# Nanobody variants against a LemA family protein

The target is a LemA family protein from Gammaproteobacteria.

Target sequence: VTAAWSEVQNQYQRRADLVPNLVNVVKGYAKHEEQVLTEVTQARANVAGLKVDKEVLEDPALIEKYQQAQSQLTGALSRLIAV

Starting nanobody, numbered sequentially along the chain: QVQLQESGGGLVQAGGSLRLSCAASGRTDSIFVMGWFRQAPGKEREFVAAITWRGGNAYDADSVKGRFAISRDNAKNTVYLQMNSLKPEDTAVYYCAALGRRLRASDLDLFQYWGQGTQVTVSS

This is the structural model for those sequences.
């Protein structure tokens, strides 16, 4: 469990870490989409605020909260790429 | 459904220049952003540069800003990474990647499509 969760955490972390670079590359392209850019930035900040450590790995409610934050980030990213 | 093929890597002396190419094939109409990443031995893969497929808006990582430039030629379905003023710390395998317009919650990477990589070695 711990090894599998560590790999999932690494994958989520890599994805979240790329979001600022993506925002920077697209904001000139989508400069009139300030609400969407703000939504993506806030969704990434919410994911980053839920950094998972070993105590959180044993809490199903926090795991679900992290998955929900990641799902919200996916939705925001989907709206951004639809512009 | 998108296939990416890098080319242009090689050995170059510090201070030199190299241009990498990445040809996209398949469903290239579904591409939103193309990017370049690199991975040095023993290190995590790191972002280098990206460009929007439409509009051509580009962004470079701070570590390469002013030295590398990404560009695109949509008629050839190709992006380029012009690398100038190369340093030994730029030595890495360089990967081309694409972010498609369809992103699934189950996707583990933000960029869904990856090339096989091309080696760039900068000697001092």
């Amino acid at each position: 469990v711990t090894a599998a969760w560590s790999e999932v955490q690494n994958q989520y972390q890599r994805r979240a870490d790329l979001v600022p670079n993506l925002v920077n590359v697209v904001k000139g392209y989508a400069k009139h989409e300030e609400q969407v850019l703000t939504e993506v930035t806030q969704a990434r900040a919410n994911v980053a605020g839920l950094k998972v450590d070993k105590e959180v790995l044993e809490d199903p409610a926090l795991i679900e909260k992290y998955q929900q934050a990641q799902s919200q980030l996916t939705g925001a990213l989907s709206r951004l790429i639809a512009v | 459904q998108v296939q990416l093929q890098e080319s242009g890597g090689g050995l170059v002396q510090a201070g030199g220049s190299l241009r990498l190419s990445c040809a996209a094939s398949g469903r290239t109409d579904s591409i939103f952003v193309m990017g370049w990443f690199r991975q040095a031995p023993g290190k995590e893969r790191e972002f280098v540069a990206a460009i929007t497929w439409r509009g051509g808006n580009a962004y470079d990582a701070d570590s390469v800003k002013g030295r590398f430039a990404i560009s695109r030629d949509n008629a050839k379905n190709t992006v380029y990474l012009q690398m100038n003023s190369l340093k030994p710390e730029d030595t890495a395998v360089y990967y081309c990647a694409a972010l498609g317009r369809r992103l699934r919650a189950s996707d583990l990477d933000l960029f869904q499509y990856w090339g096989q990589g091309t080696q760039v070695t900068v000697s001092s």

Every structure and binding outcome here is a computed prediction, not a measurement.

## F32I, R54L, D107E

Judge this variant: does binding to the target drop?

Prediction: Yes, it drops. In the starting binder, Phe32 of CDR1 packs against target Val26 and Ile81, Arg54 lies against target Tyr29, and Asp107's backbone hydrogen-bonds to target Arg15. The variant has no reliable pose, so its contacts are unknown.

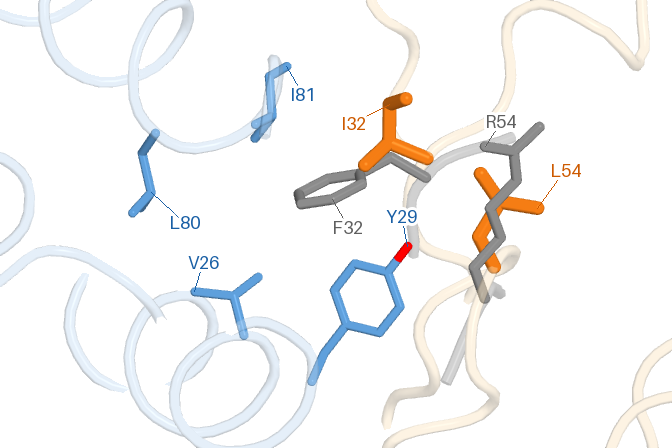
F32I and R54L near target Val26, Tyr29 and Ile81, with old side chains gray, new ones orange and target residues blue. Throughout, dashed lines are the polar contacts of just the one model drawn; a bond that most other predictions lack is treated as absent in the text.

## F32L, G55D, G100Y

Is this combination likely to strengthen binding?

Prediction: No, it probably weakens it greatly. Phe32 loses its ring, while glycines skimming target Tyr29 and Ile81 acquire side chains that may not fit. No convincing complex emerges.

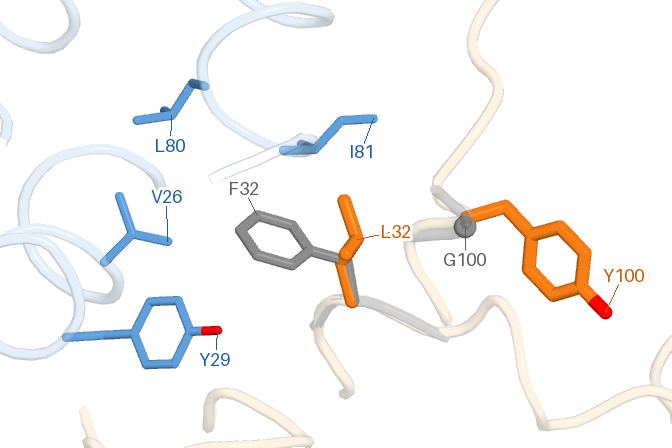
F32L and G100Y on the earlier pose, near target Val26 and Ile81.

## F32Y, N57R, F111Y

Does this variant bind more tightly than the best design so far?

Prediction: No, binding is far weaker, with placement uncertain. Asn57 in CDR2 hydrogen-bonds to the backbone of target Val25, which a long arginine may not manage. Both tyrosines add hydroxyls near greasy target residues.

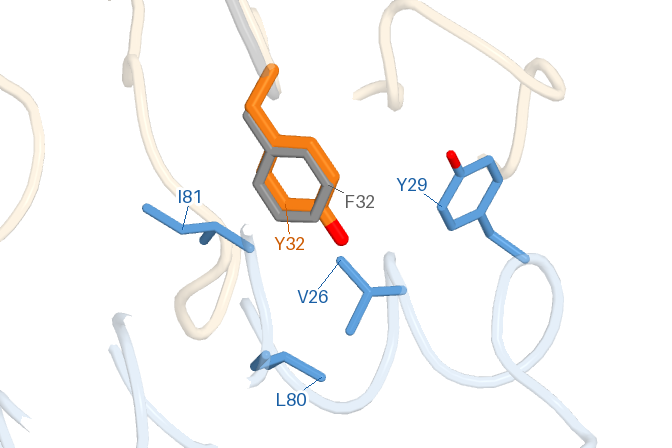
F32Y on the earlier pose, near target Val26 and Ile81.

## G55V, N57W, L110F

Does binding drop with these mutations?

Prediction: Yes, sharply. All three add bulk: two near target Tyr29, and one where CDR3's Leu110 meets target Leu18 and Leu22. Crowding is plausible, though no dependable pose confirms it.

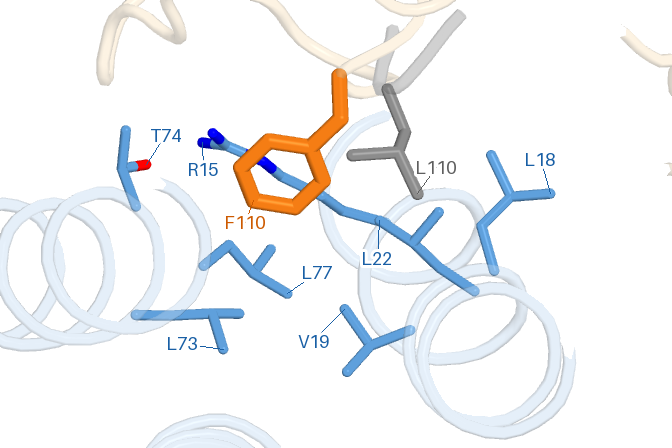
L110F near target Leu18 and Leu22.

## M34V, R102S, D109E

Are these mutations likely to strengthen binding?

Prediction: Yes, likely, and this becomes the best design so far. Position 34 stays off the target, and 102 still only grazes target Ile81. The longer Glu109 just reaches target Arg15, a complementary charge, while binder Arg101 gains a hydrogen bond to target Tyr29. No one mutation can be credited.

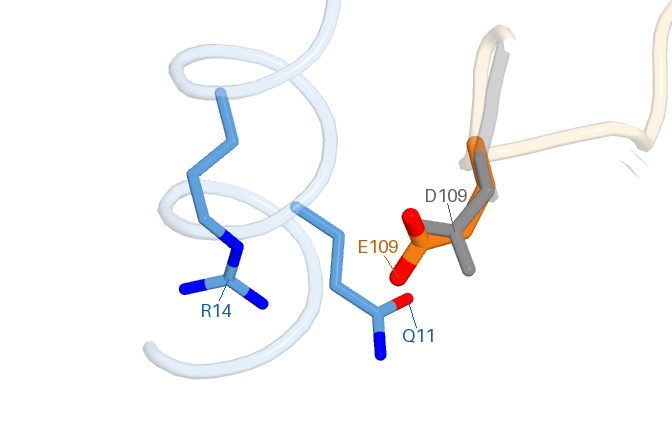
D109E near target Gln11 and Arg14.

## A50K, L99N, L108S

Does this variant bind more tightly than the best design so far?

Prediction: No, binding is much weaker, without a settled pose. Ala50 sits against target Val25, Leu99 against target Leu22 and Ile81, and Leu108 against target Val8, Gln11 and Tyr12. Charged or polar replacements probably undermine this nonpolar packing.

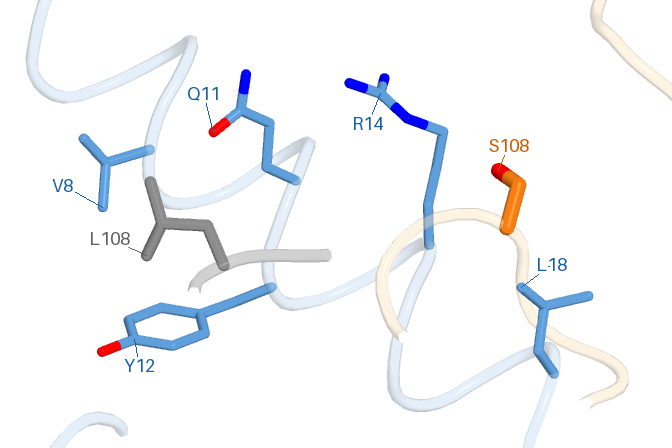
L108S on the earlier pose, near target Val8, Gln11 and Tyr12.

## F32G, G100R, L110I

Judge this variant: does binding drop?

Prediction: Yes, steeply. Glycine removes the ring that covers target Val26, Tyr29 and Ile81. Arginine adds bulk beside that isoleucine, and Ile110 reshapes the contact with target Leu18, Leu22 and Leu77. The resulting arrangement is unresolved.

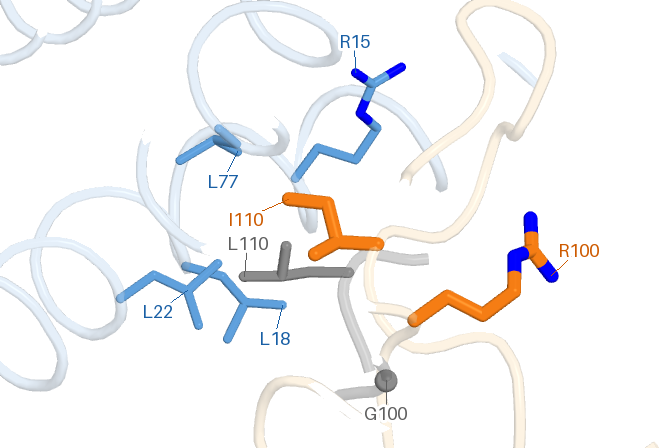
L110I and G100R with target Leu18, Leu22 and Leu77.

## Y59R, L108M, F111Y

Is this set likely to strengthen binding?

Prediction: No, it probably weakens it severely, leaving no credible pose. Tyr59 lies across target Asn21, Asn24 and Val25 and hydrogen-bonds to Asn24, and arginine lacks its broad ring. The other mutations alter packing against target Tyr12 and Leu18.

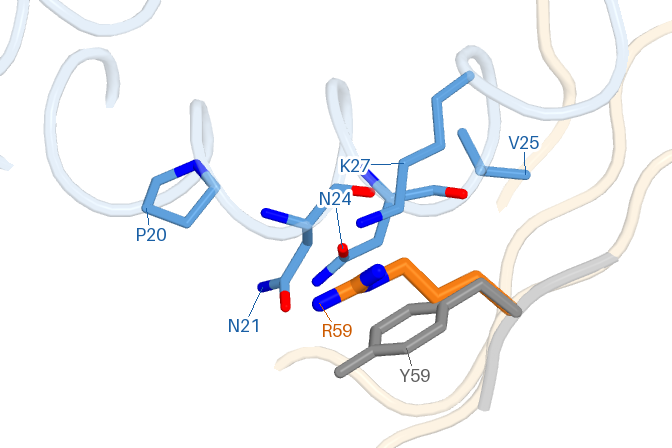
Y59R on the earlier pose, near target Asn21, Asn24 and Val25.

## G55K, R101A, E109L

Does this variant bind more tightly than the best design so far?

Prediction: No, binding is far weaker and docking uncertain. Arg101 hydrogen-bonds to target Tyr29 and the backbone of target Ile81 and Val83, which an alanine side chain cannot do. Lys55 adds charge near Tyr29, and Leu109 removes it near target Arg15.

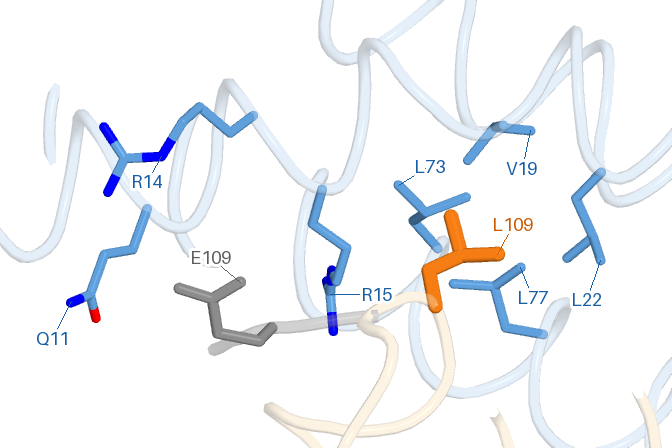
E109L on the earlier pose, near target Gln11, Arg14 and Arg15.

## T52I, A58S, G100S

Does binding drop with these mutations?

Prediction: No, it climbs, and all three carry forward. Ile52 keeps threonine's contacts with target Val25, Val26 and Tyr29, and its wholly nonpolar side chain may suit them better. Both serines remain marginal contacts. Binder Asn57 gains packing on target Tyr29 but loses its bond to Val25, and binder Leu103 loses contacts with target Leu77 and Ser78.

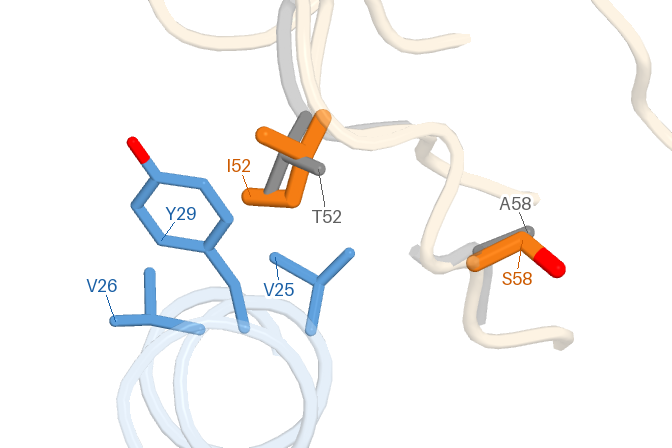
T52I and A58S near target Val25, Val26 and Tyr29.

## L99T, S100H, D107S

Are these CDR3 mutations likely to strengthen binding?

Prediction: No, they probably weaken it greatly. Threonine offers target Leu22 and Ile81 less nonpolar surface than Leu99, histidine adds bulk nearby, and Ser107 removes a charge near target Arg15. No trustworthy pose distinguishes these effects.

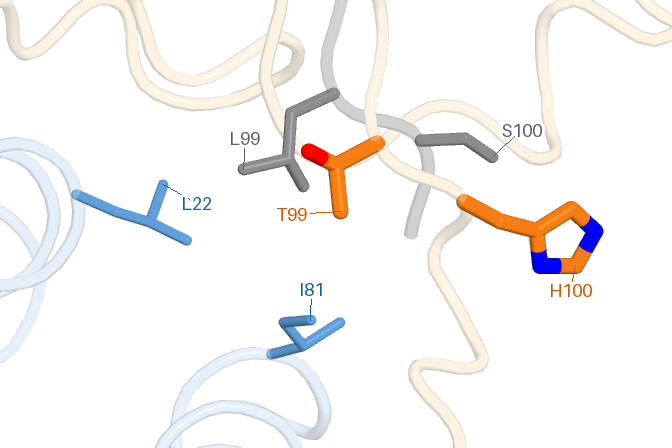
L99T and S100H near target Leu22 and Ile81.

## G56A, N57G, R104S

Does this variant bind more tightly than the best design so far?

Prediction: Yes, it binds more tightly and takes over as the best design so far. Position 56, previously without steady contact, makes a backbone-to-backbone hydrogen bond with target Tyr29. Gly57 gives up asparagine's packing and its bond to target Gly28, perhaps letting the loop settle differently. Position 104 stays clear of the target, and binder Tyr59 loses its bond to target Asn24.

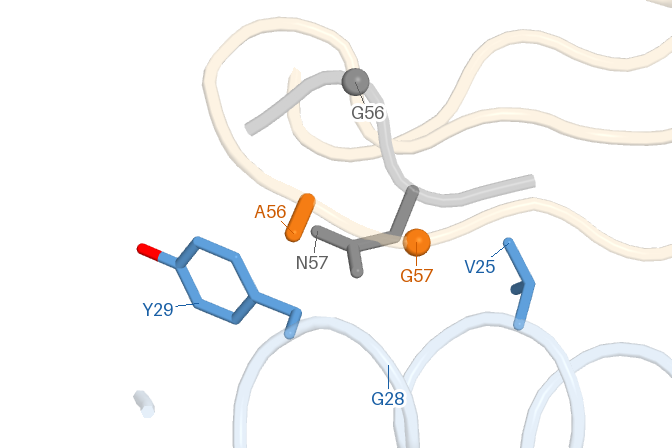
N57G and G56A near target Val25, Gly28 and Tyr29.

## S58N, L99N, F111I

Judge this variant: does binding drop?

Prediction: Yes, heavily, and no clear pose remains. Ser58 and Phe111 only brush the target, so a polar amide replacing Leu99 against target Leu22 and Ile81 is the likeliest cause, though it is not isolated.

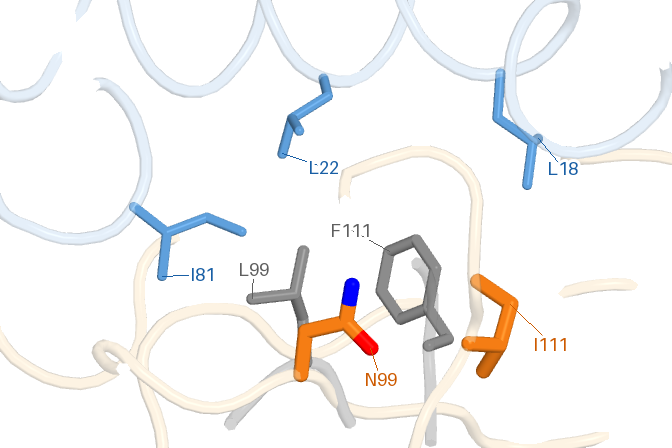
L99N and F111I on the earlier pose, near target Leu18, Leu22 and Ile81.

## Y59N, A105W, L110Y

Is this combination likely to strengthen binding?

Prediction: No, it probably weakens it drastically. Tyr59's ring is lost, while large aromatics replace Ala105, near target Thr74 and Ser78, and Leu110, among the target's leucines. They may not fit, but the pose is too uncertain to tell.

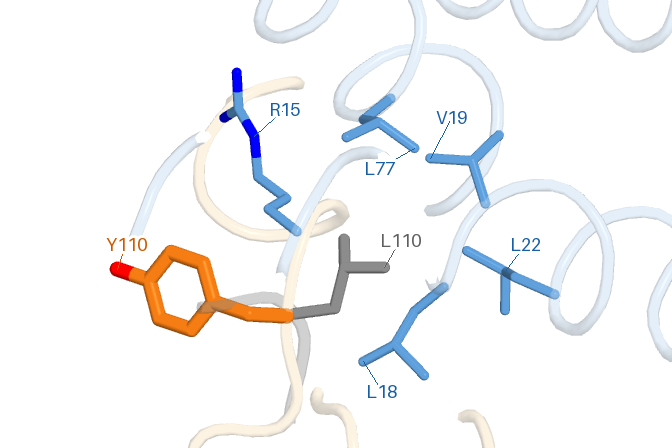
L110Y on the earlier pose, near target Leu18, Leu22 and Leu77.

## R54N, Y59F, L110F

Does this variant bind more tightly than the best design so far?

Prediction: No, binding is much weaker, with no reliable placement. Arg54 only grazes target Tyr29, and Phe59 retains a ring. That casts suspicion on Phe110, whose shape may fit the target's leucines poorly.

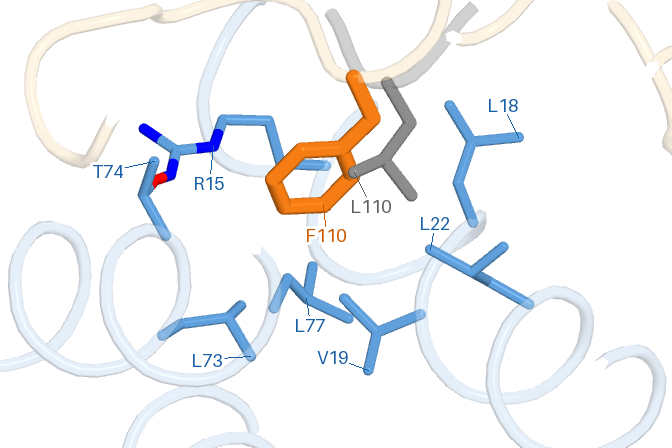
L110F near target Arg15, Leu18, Leu22 and Leu77.

## A56G, S58A, S104R

Does binding drop with these three reversions?

Prediction: Yes, sharply. Yet Gly56 keeps the backbone bond to target Tyr29, Ala58 still brushes target Val25, and Arg104 has no steady contact. Binder Tyr59 even regains its bond to target Asn24, and binder Phe111 packs against target Leu18. The contacts do not explain this loss.

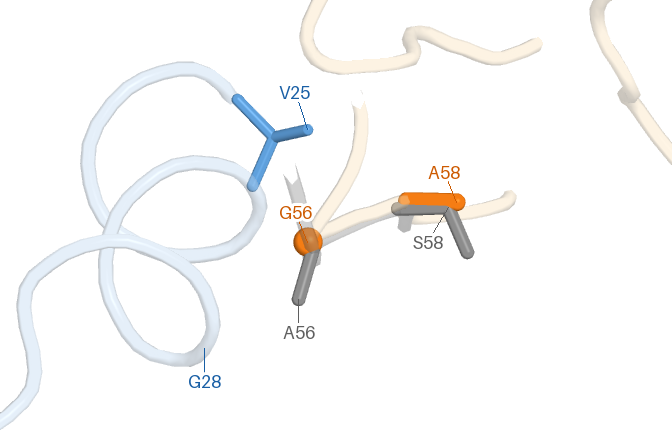
A56G and S58A near target Val25 and Gly28.

## R54D, L99I, L108K

Are these mutations likely to strengthen binding?

Prediction: No, they probably weaken it greatly. Asp54 reverses a charge near target Tyr29, Ile99 moves a branch beside target Leu22 and Ile81, and Lys108 puts charge where leucine meets target Gln11 and Tyr12. The new contacts cannot be determined.

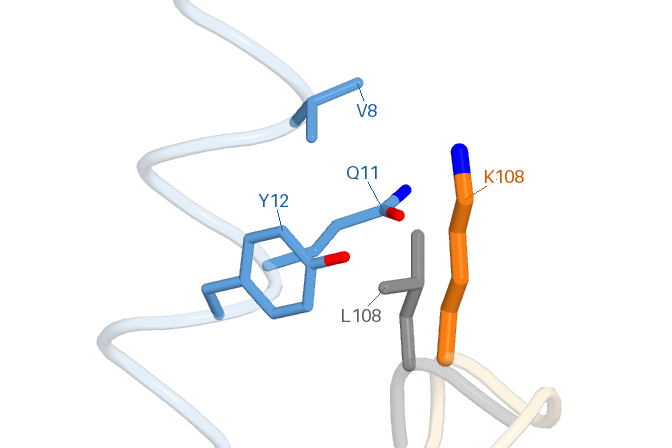
L108K on the earlier pose, near target Gln11 and Tyr12.

## G57Y, Y59D, L110A

Does this variant bind more tightly than the best design so far?

Prediction: No, binding is far weaker and the complex ill-defined. Tyr57 may crowd target Gly28 and Tyr29, while Asp59 and Ala110 remove much of the surface covering target Val25, Leu18 and Leu22.

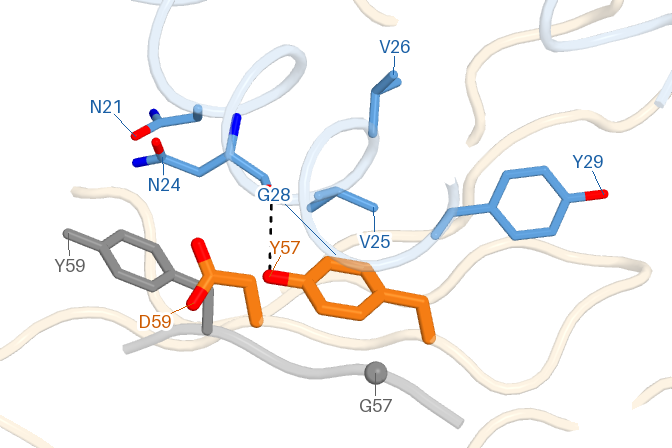
G57Y and Y59D near target Asn24, Val25, Gly28 and Tyr29.

## F32L, R54P, S58Y

Judge this variant: does binding drop?

Prediction: Yes, markedly, with no convincing pose. Leucine may cover target Val26, Tyr29 and Ile81 less well than Phe32. Proline could distort CDR2, and Tyr58 adds bulk near target Val25.

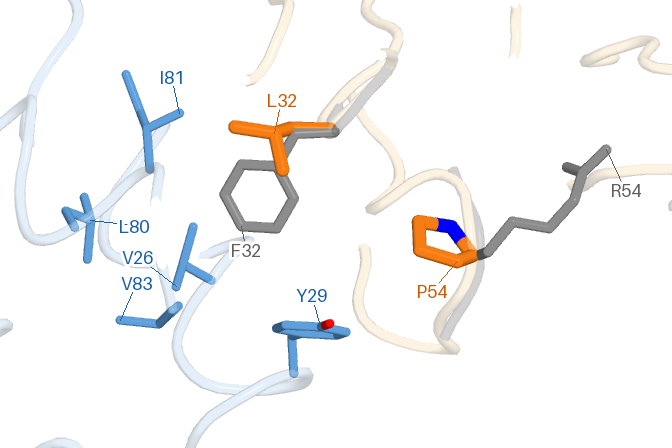
F32L and R54P on the earlier pose, near target Val26, Tyr29 and Ile81.

## The final design

The best design overall carries M34V, T52I, G56A, N57G, A58S, G100S, R102S, R104S and D109E. It is predicted to bind far better than the start, with moderate confidence in its interface.

Final sequence: QVQLQESGGGLVQAGGSLRLSCAASGRTDSIFVVGWFRQAPGKEREFVAAIIWRGAGSYDADSVKGRFAISRDNAKNTVYLQMNSLKPEDTAVYYCAALSRSLSASDLELFQYWGQGTQVTVSS

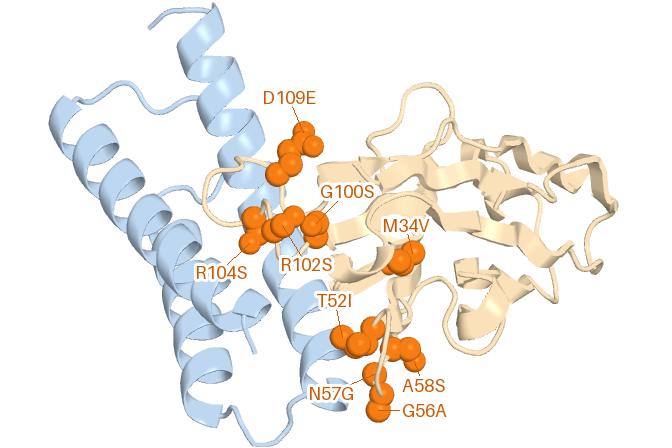
The final complex, with the target pale blue, the binder pale orange and changed side chains as orange spheres.

## What this target wants

The predictions favor nonpolar coverage of the target's helices. Binder Phe32 and Ile52 cover target Val26 and Tyr29, with Phe32 also reaching Ile81. Binder Ala50 and Tyr59 meet target Val25, and framework Phe37 and Phe47 meet target Leu18. In CDR3, leucine is favored at 99 for target Leu22 and Ile81, at 108 for Gln11 and Tyr12, and at 110 for Leu18, Leu22 and Leu77.

Hydrogen bonds supplement this packing: binder Arg101 reaches target Tyr29 and the backbone of Ile81 and Val83, while binder Ala56 pairs its backbone with Tyr29's.

The predictions favor small residues at binder positions 55 to 58 and 100, and argue against bulk there or replacing Phe32, Tyr59, Arg101 or the three leucines, even with similar side chains. Because mutations always come in groups, each single-position preference remains an inference.